The target is barrier-to-autointegration factor B-like from Haliotis, possibly a single domain of it: MAGQREPNDPTTSQKHENFGTNSMKGKLVTALPGIGDTYGANLKKNGYEMASQVLGQFLVLKTNEEDFALWLYKTAKVDEHNAKKCYKALKEWYDRFG

The starting antibody Fv, numbered sequentially along its heavy (H:) and light (L:) chains, is: VH: QVQLQQWGAGLLKPSETLSLTCGVYGETHYLDVWSWVRQPPGKRLEWIGEIVGSVYTDYHPSLKSRVTISLDMSKNQFSLNLTSVTAADTAVYFCARANRSESPTFDPWGQGTLVTVSS VL: DIQMTQSPSFVSASVGDRVTITCRASQGIDDLLAWYQQKPGKAPKLVIYAASNLESGVPSRFSGSGSGTEFTLTISSLQPEDFATYYCQHHSDIASFGQGTKLEIK

A model of the two together, with the target as the first chain:
């Protein structure tokens, strides 16, 4: 019962659309909406190079938005706006394919 | 709108433990980052560490062995303990929130507490 | 970690002057840089965030620019209340502050 998908907030980016409709295989963390070069480098420094690894953590945290956003801050200093972008993209992927 | 007010002892002897508390007044958010920053007289600001979500702490590597930051959510207070102080720990200590839509900046700040370690 | 280096350390200027302060990061930090104003005996006050965005309530004579490793804070027409010490700051694993630029009245 997926029902309705929330649109990406005021802006839909090419990254968001590409992520939501495509395989996650082989994609770097910088393919995740909200994760640019600086946040991606921080994630890589902590062992998270691939988007699939971040998805893994999203699942370990039971898709909980607050826990995932806290983890992104702890791991890569990701701000709350960008953490919400990343969460939304992963949640939409999960709702479609999980 | 959040305000910070801090308190604790300002005069210590070498080897004692510095203990400061910061009270948080106003609305808070689950991603609010509660931080301690210090400023030795006439020198730059030095980040000590932070706590977020009551369990996630990060400390400056040079202080990590001596620092504990704790958050009491029931009292809306967070604290700094710095053990085994020396004269090098003399500074004005500030609590601050890092709560922004991008990489954390510090706003608001507590009023500051001068901590002097006698020799 | 990332070191922030400010120049000059000291500026002596008159009311009405244009003042520019520079901050350099030891590594690229995109636009993830803030500027603070600190007056004696007071806590720092946020002036600029994300390199170029003016914090609410800060006069429009303040502006910031830069990305990557080099950033500037400019005060277009110095006022008496602007005499203070200015710090740049970036937060990666730790928060790193510049050494400060003290702006004094000439």
């Amino acid at each position: 019962m997926a029902g309705q998908r929330e649109p990406n907030d005021p802006t839909t980016s090419q990254k968001h659309e590409n992520f939501g409709t495509n395989s996650m295989k082989g994609k770097l963390v910088t393919a995740l909406p909200g994760i640019g070069d600086t946040y991606g480098a921080n994630l890589k420094k902590n062992g998270y190079e691939m988007a699939s690894q971040v998805l893994g953590q999203f699942l370990v945290l039971k898709t909980n938005e607050e826990d995932f956003a806290l983890w992104l801050y702890k791991t890569a200093k990701v701000d709350e706006h960008n953490a919400k972008k990343c969460y939304k993209a992963l949640k939409e992927w999960y709702d479609r394919f999980g | 709108q959040v305000q910070l007010q801090q308190w604790g002892a300002g005069l210590l002897k070498p080897s004692e433990t510095l203990s400061l508390t910061c009270g948080v007044y106003g609305e808070t958010h689950y991603l609010d980052v509660w931080s301690w920053v210090r400023q030795p007289p006439g020198k730059r600001l030095e980040w000590i560490g932070e706590i977020v979500g009551s369990v996630y702490t990060d400390y400056h590597p040079s202080l990590k062995s001596r620092v504990t930051i704790s958050l009491d959510m029931s009292k809306n207070q967070f604290s700094l303990n710095l053990t085994s102080v020396t004269a090098a720990d003399t500074a004005v200590y500030f609590c601050a929130r890092a709560n922004r839509s991008e990489s954390p900046t510090f706003d608001p700040w507590g009023q500051g507490t001068l901590v002097t370690v006698s020799s | 970690d990332i070191q922030m280096t400010q120049s000059p350390s000291f500026v002596s200027a008159s009311v009405g002057d244009r003042v520019t302060i520079t901050c350099r990061a030891s590594q690229g930090i995109d636009d993830l840089l803030a500027w603070y104003q600190q007056k004696p005996g007071k806590a720092p006050k946020l002036v600029i965030y994300a390199a170029s965005n003016l914090e609410s309530g800060v006069p429009s004579r303040f502006s910031g620019s830069g990305s990557g490793t080099e950033f500037t804070l400019t005060i277009s027409s110095l006022q008496p209340e602007d005499f203070a010490t200015y710090y740049c700051q970036h937060h990666s694993d730790i928060a790193s502050f510049g050494q400060g630029t003290k702006l004094e009245i000439k």

Every structure and binding effect described here is a computational prediction, not a measurement.

The first mutant combines R to E at position H:100 with D to T at position L:30. H:R100 grazes D79 and E80 (unprefixed residues are the target's), while L:D30 hydrogen-bonds to T38. Predicted binding is diminished, and the starting design remains the reference, the best design so far. No reliable pose emerges. A glutamate near two acidic residues could be repelled, but the change beside T38 may matter as much.

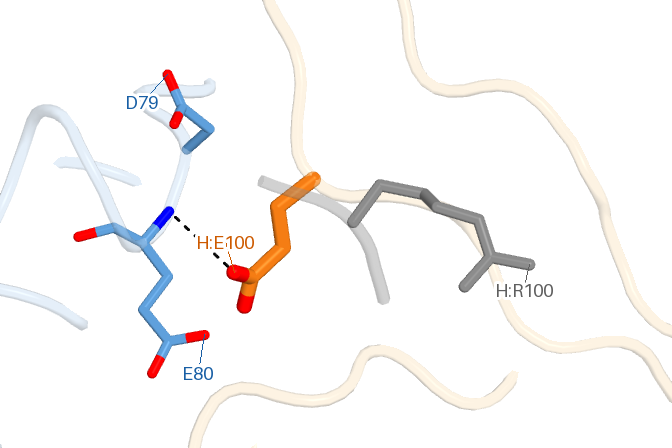
R to E at position H:100 beside target D79 and E80, with the old side chain gray, the new one orange and target residues blue. Only one of the repeated predictions is pictured each time, with dashes for its possible hydrogen bonds; the text counts only contacts that most of the models share.

Next come S to G at position H:103 and S to P at position L:92, where the serines brush D79 and K77, respectively. The pair leaves the modelled binder about as sticky as before and is not kept. H:G103 remains marginal, L:P92 packs on T38, and the L:G28 backbone gains a hydrogen bond to T38. However, H:P104 loses its packing on Y73 and L:H91 its packing on K77, so gains and losses may cancel.

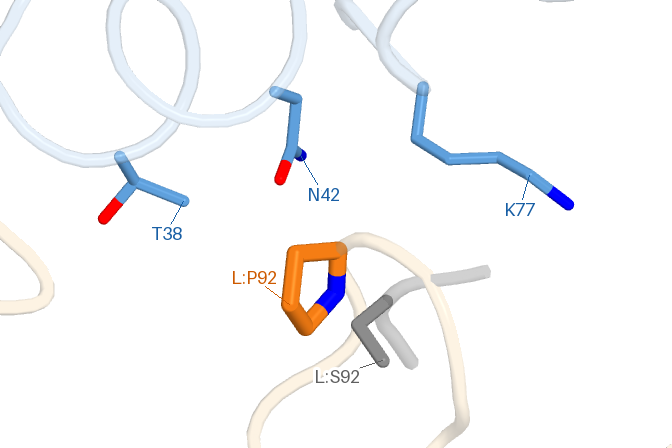
S to P at position L:92, with target T38, N42 and K77.

Another mutant pairs D to L at position H:58 with P to T at position H:104. H:D58 forms a salt bridge with K77, and H:P104 rests against Y73. This variant is predicted to bind worse and is dropped. It has no trustworthy pose to inspect. Leucine cannot pair with lysine's charge, which is a plausible cost, but the two mutations cannot be separated.

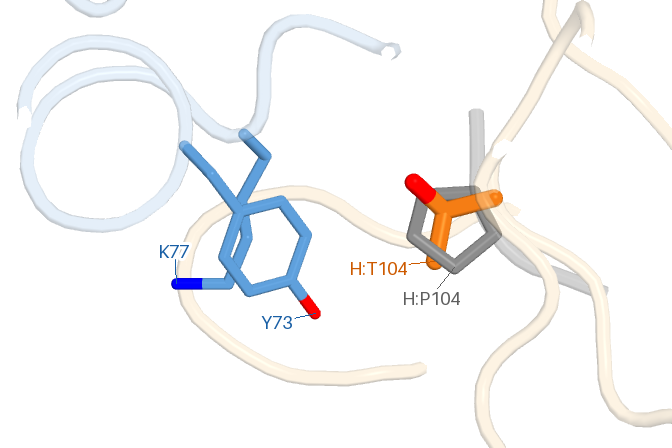
P to T at position H:104, with target Y73 and K77.

Here S to V at position L:92 is examined, replacing the serine that skims K77. Computed binding is enhanced, and this mutant becomes the reference. L:V92 packs on T38 and hydrogen-bonds to N42 through its backbone, while H:E102 gains packing on H81. These gains apparently outweigh losing the H:P104 packing on Y73 and the salt bridge from L:D93 to K45. A compact nonpolar side chain probably suits the methyl group of T38, which proline also reached.

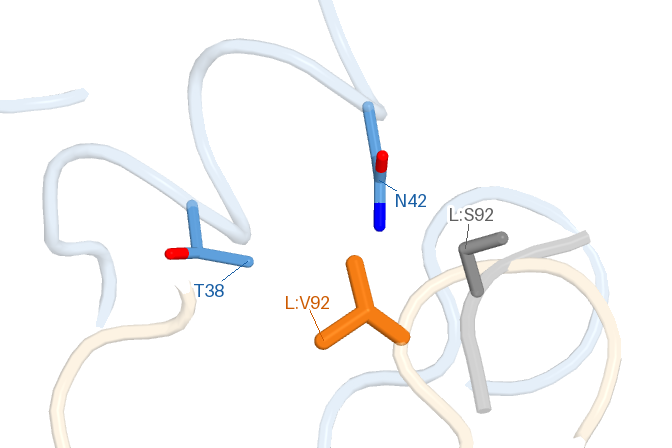
S to V at position L:92, with target T38 and N42.

P to V at position H:104 replaces a proline that now only lightly touches Y39, Y73, K77 and D79. The mutation makes the binder far stickier in the prediction and is carried forward. H:V104 packs on Y73, although H:V52 stops doing so. Valine probably offers the aromatic ring a better-fitting nonpolar surface, and removing proline may also relax the loop. The similarly shaped threonine is more polar, but was only tried alongside another mutation.

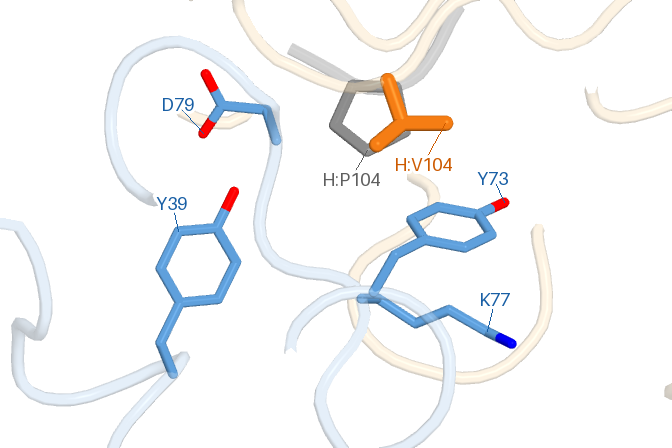
P to V at position H:104, with target Y39, Y73, K77 and D79.

H to Y at position L:91 alters a histidine that hydrogen-bonds to Y73 and packs on K77. The variant is expected to bind worse, so histidine stays. Tyrosine keeps the K77 packing but not the hydrogen bond. L:D93 regains its salt bridge with K45, yet the backbones of L:G28 and L:D30 lose their bonds to T38. The larger ring may push the light chain out of place.

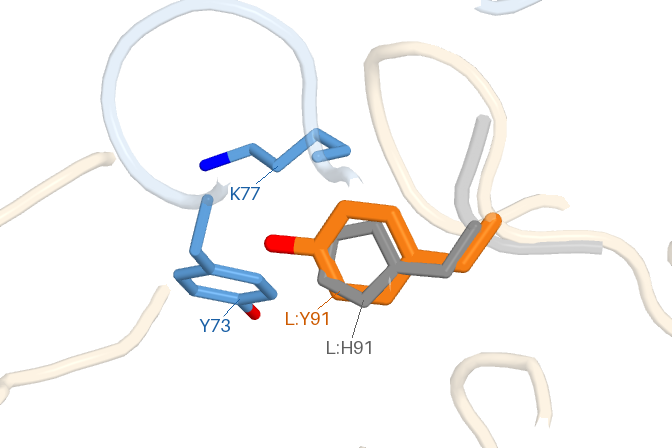
H to Y at position L:91, with target Y73 and K77.

Now consider S to Y at position H:103, where serine has only a glancing contact with D79. Predicted binding falls, and the reference stands. Tyrosine engages D79 no better, and neighboring H:E102 loses its packing on H81. Extra bulk here seems to disturb the loop without adding a useful contact.

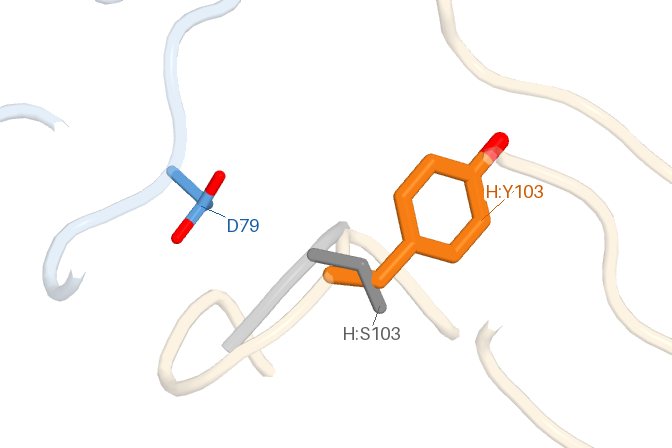
S to Y at position H:103, with target D79.

Y to F at position H:30 removes the hydroxyl from a tyrosine that just reaches E66. It renders the modelled binder far less sticky and is discarded. H:F30 packs on E66, and the L:D93 backbone gains a hydrogen bond to K77, while the L:D30 backbone loses one to T38. These changes do not readily explain so large a drop.

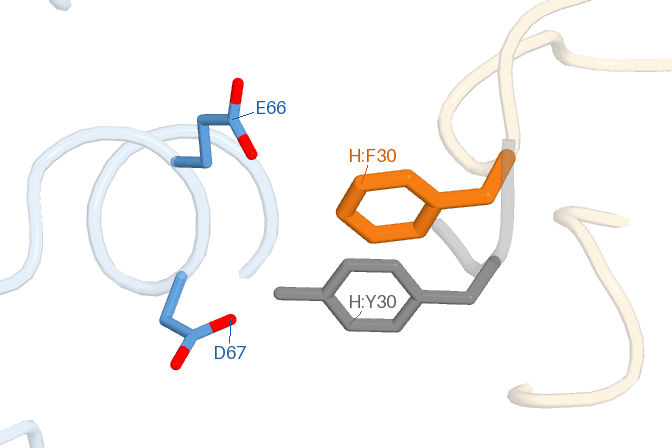
Y to F at position H:30, with target E66 and D67.

The following mutant joins Y to F at position H:56 with S to N at position H:103. H:Y56 lies against K74, and H:S103 brushes D79. This variant binds worse in the prediction and is set aside. Phenylalanine still packs on K74, and asparagine remains at the margin of D79. The missing hydroxyl or the larger residue at H:103 could be responsible, but the contacts do not say which.

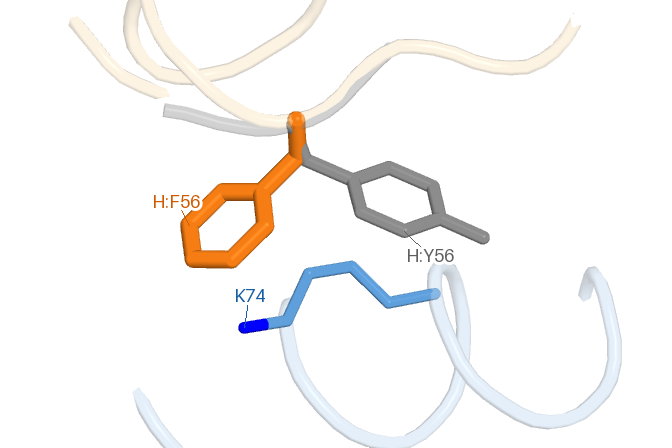
Y to F at position H:56, with target K74 and the old binder laid onto the new pose.

Here the mutation is D to Y at position L:93, whose aspartate sits loosely against K77. Computed binding is reduced, so aspartate is retained. Tyrosine only skims N42 and K77, and the backbone bonds from L:G28 and L:D30 to T38 disappear. L:D30 also escapes the like charge of D37, evidently without enough benefit. As at L:91, a large ring may unsettle the neighboring loop's hold on T38.

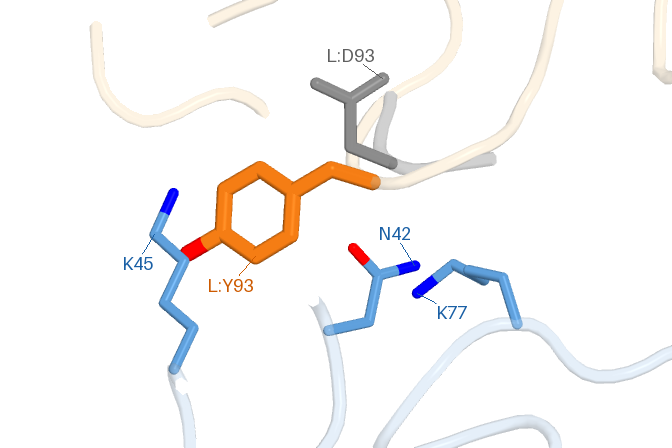
D to Y at position L:93, with target N42, K45 and K77.

L to R at position H:31 arrives together with A to V at position H:98. The leucine makes slight contact with E66 and L70, and the alanine with Y73. The modelled binder becomes stickier, and both mutations enter the reference. H:R31 packs on E66 and L70 and forms a salt bridge with D67, whereas H:V98 still hardly reaches Y73. The H:E102 packing on H81 is lost, as are the backbone bonds from L:G28 and L:D30 to T38. Arginine's long stem and positive tip suit this partly nonpolar, acidic patch, though neither mutation is tested alone.

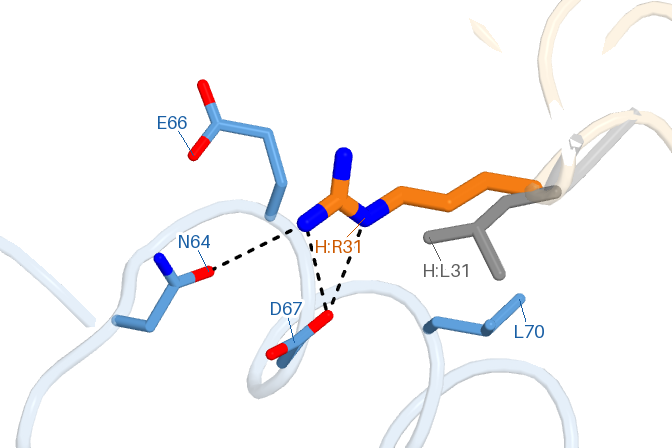
L to R at position H:31, with target N64, E66, D67 and L70 and the old binder laid onto the new pose.

E to R at position H:102 reverses the charge of a residue on the fringe of D79 and H81. The variant is predicted to bind about as well and is not adopted. Arginine packs on H81 but forms no salt bridge with D79. L:D30 moves away from D37 and loses a hydrogen bond to the T38 backbone. Charge at H:102 appears to matter little.

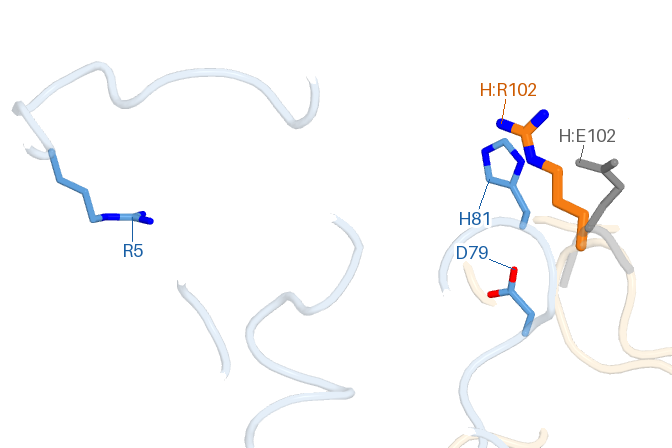
E to R at position H:102, with target R5, D79 and H81.

We turn to V to R at position H:104, where valine now packs on Y73 and D79. Expected binding is diminished, and valine stays. Arginine hydrogen-bonds to Y73 and packs on both Y73 and K77, but brings its positive charge close to that lysine. L:H91 also loses its packing on K77. Repulsion and crowding probably outweigh the added contacts.

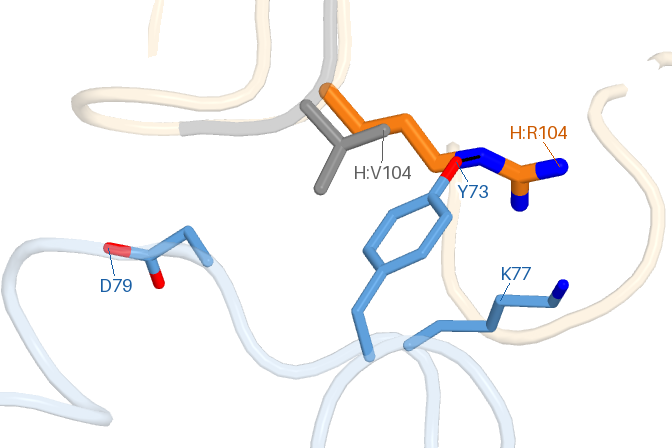
V to R at position H:104, with target Y73, K77 and D79.

S to A at position H:103 trims the serine that grazes D79. The binder is no more or less sticky in the prediction, so the reference is unchanged. The alanine backbone hydrogen-bonds to D79, while H:R31 loses its salt bridge with D67. Together with the earlier mutants, this suggests that small size matters more here than the hydroxyl.

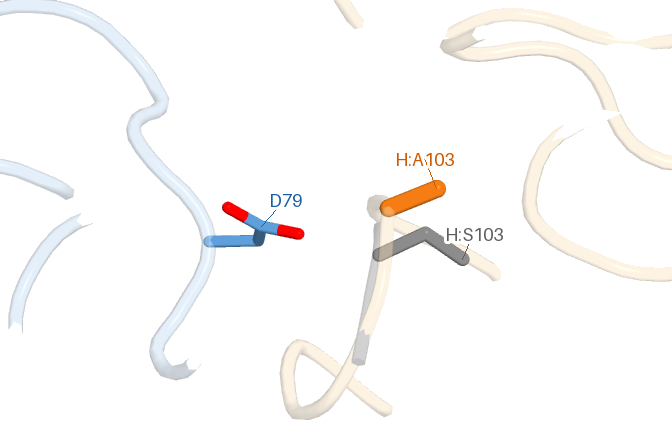
S to A at position H:103, with target D79.

Y to L at position H:30 is paired with D to S at position L:93. The old residues now have only faint contact with D67 and K77, respectively. This variant's computed binding is about the same, and it is not kept. Leucine makes no stable target contact, and serine stays loosely beside K77. Both positions seem peripheral in this reference, so the earlier phenylalanine result does not establish a general need for tyrosine at H:30.

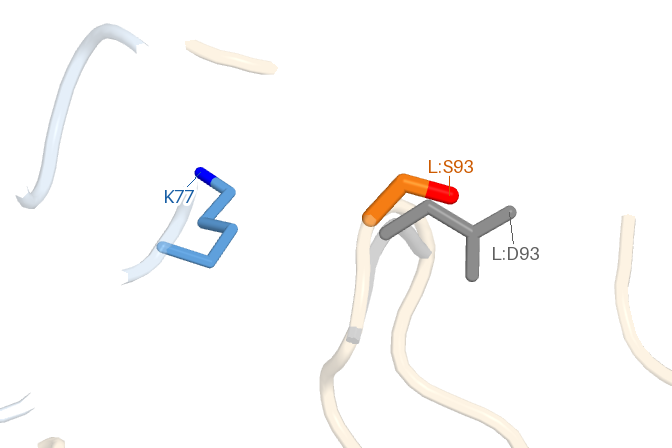
D to S at position L:93, with target K77.

The best design overall carries S to V at position L:92, P to V at position H:104, L to R at position H:31 and A to V at position H:98. It has a confidently modelled interface and is predicted to bind far better than the start.

Its sequence is: VH: QVQLQQWGAGLLKPSETLSLTCGVYGETHYRDVWSWVRQPPGKRLEWIGEIVGSVYTDYHPSLKSRVTISLDMSKNQFSLNLTSVTAADTAVYFCARVNRSESVTFDPWGQGTLVTVSS VL: DIQMTQSPSFVSASVGDRVTITCRASQGIDDLLAWYQQKPGKAPKLVIYAASNLESGVPSRFSGSGSGTEFTLTISSLQPEDFATYYCQHHVDIASFGQGTKLEIK

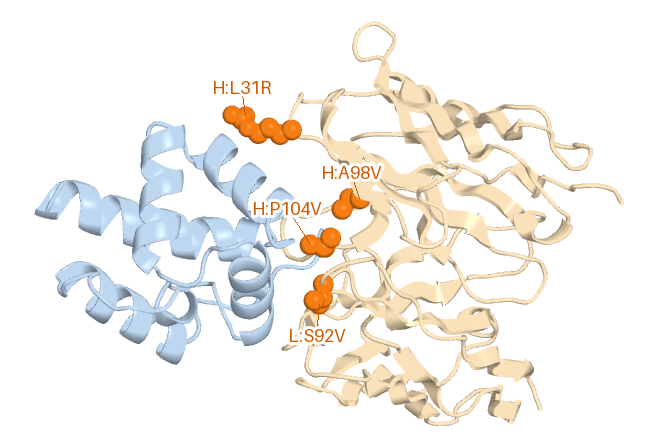
The whole final complex, with the target pale blue, the binder pale orange and side chains that differ from the start as orange spheres.

The predictions favor an interface centered on target Y73 and K77. Y73 takes compact nonpolar side chains at H:104 and H:33, along with a hydrogen bond from H:E50. K77 pairs with the acidic H:E50 and H:D58 and packs against L:H91, where histidine is preferred to tyrosine.

Around this center, the models favor valine at L:92 against T38 and N42, supported by L:L32 packing on T38 and Y39 and by hydrogen bonds from L:D30 to T38. H:Y56 packs on K74 and bonds to its backbone, and H:V52 covers L70. The acidic patches accommodate arginines, with H:R31 bridging to D67 and H:R100 to E80, although neither is tested in isolation.

The predictions argue for keeping H:103 small and for avoiding tyrosine at L:91 or L:93, phenylalanine at H:30, and a long positive side chain at H:104, next to K77.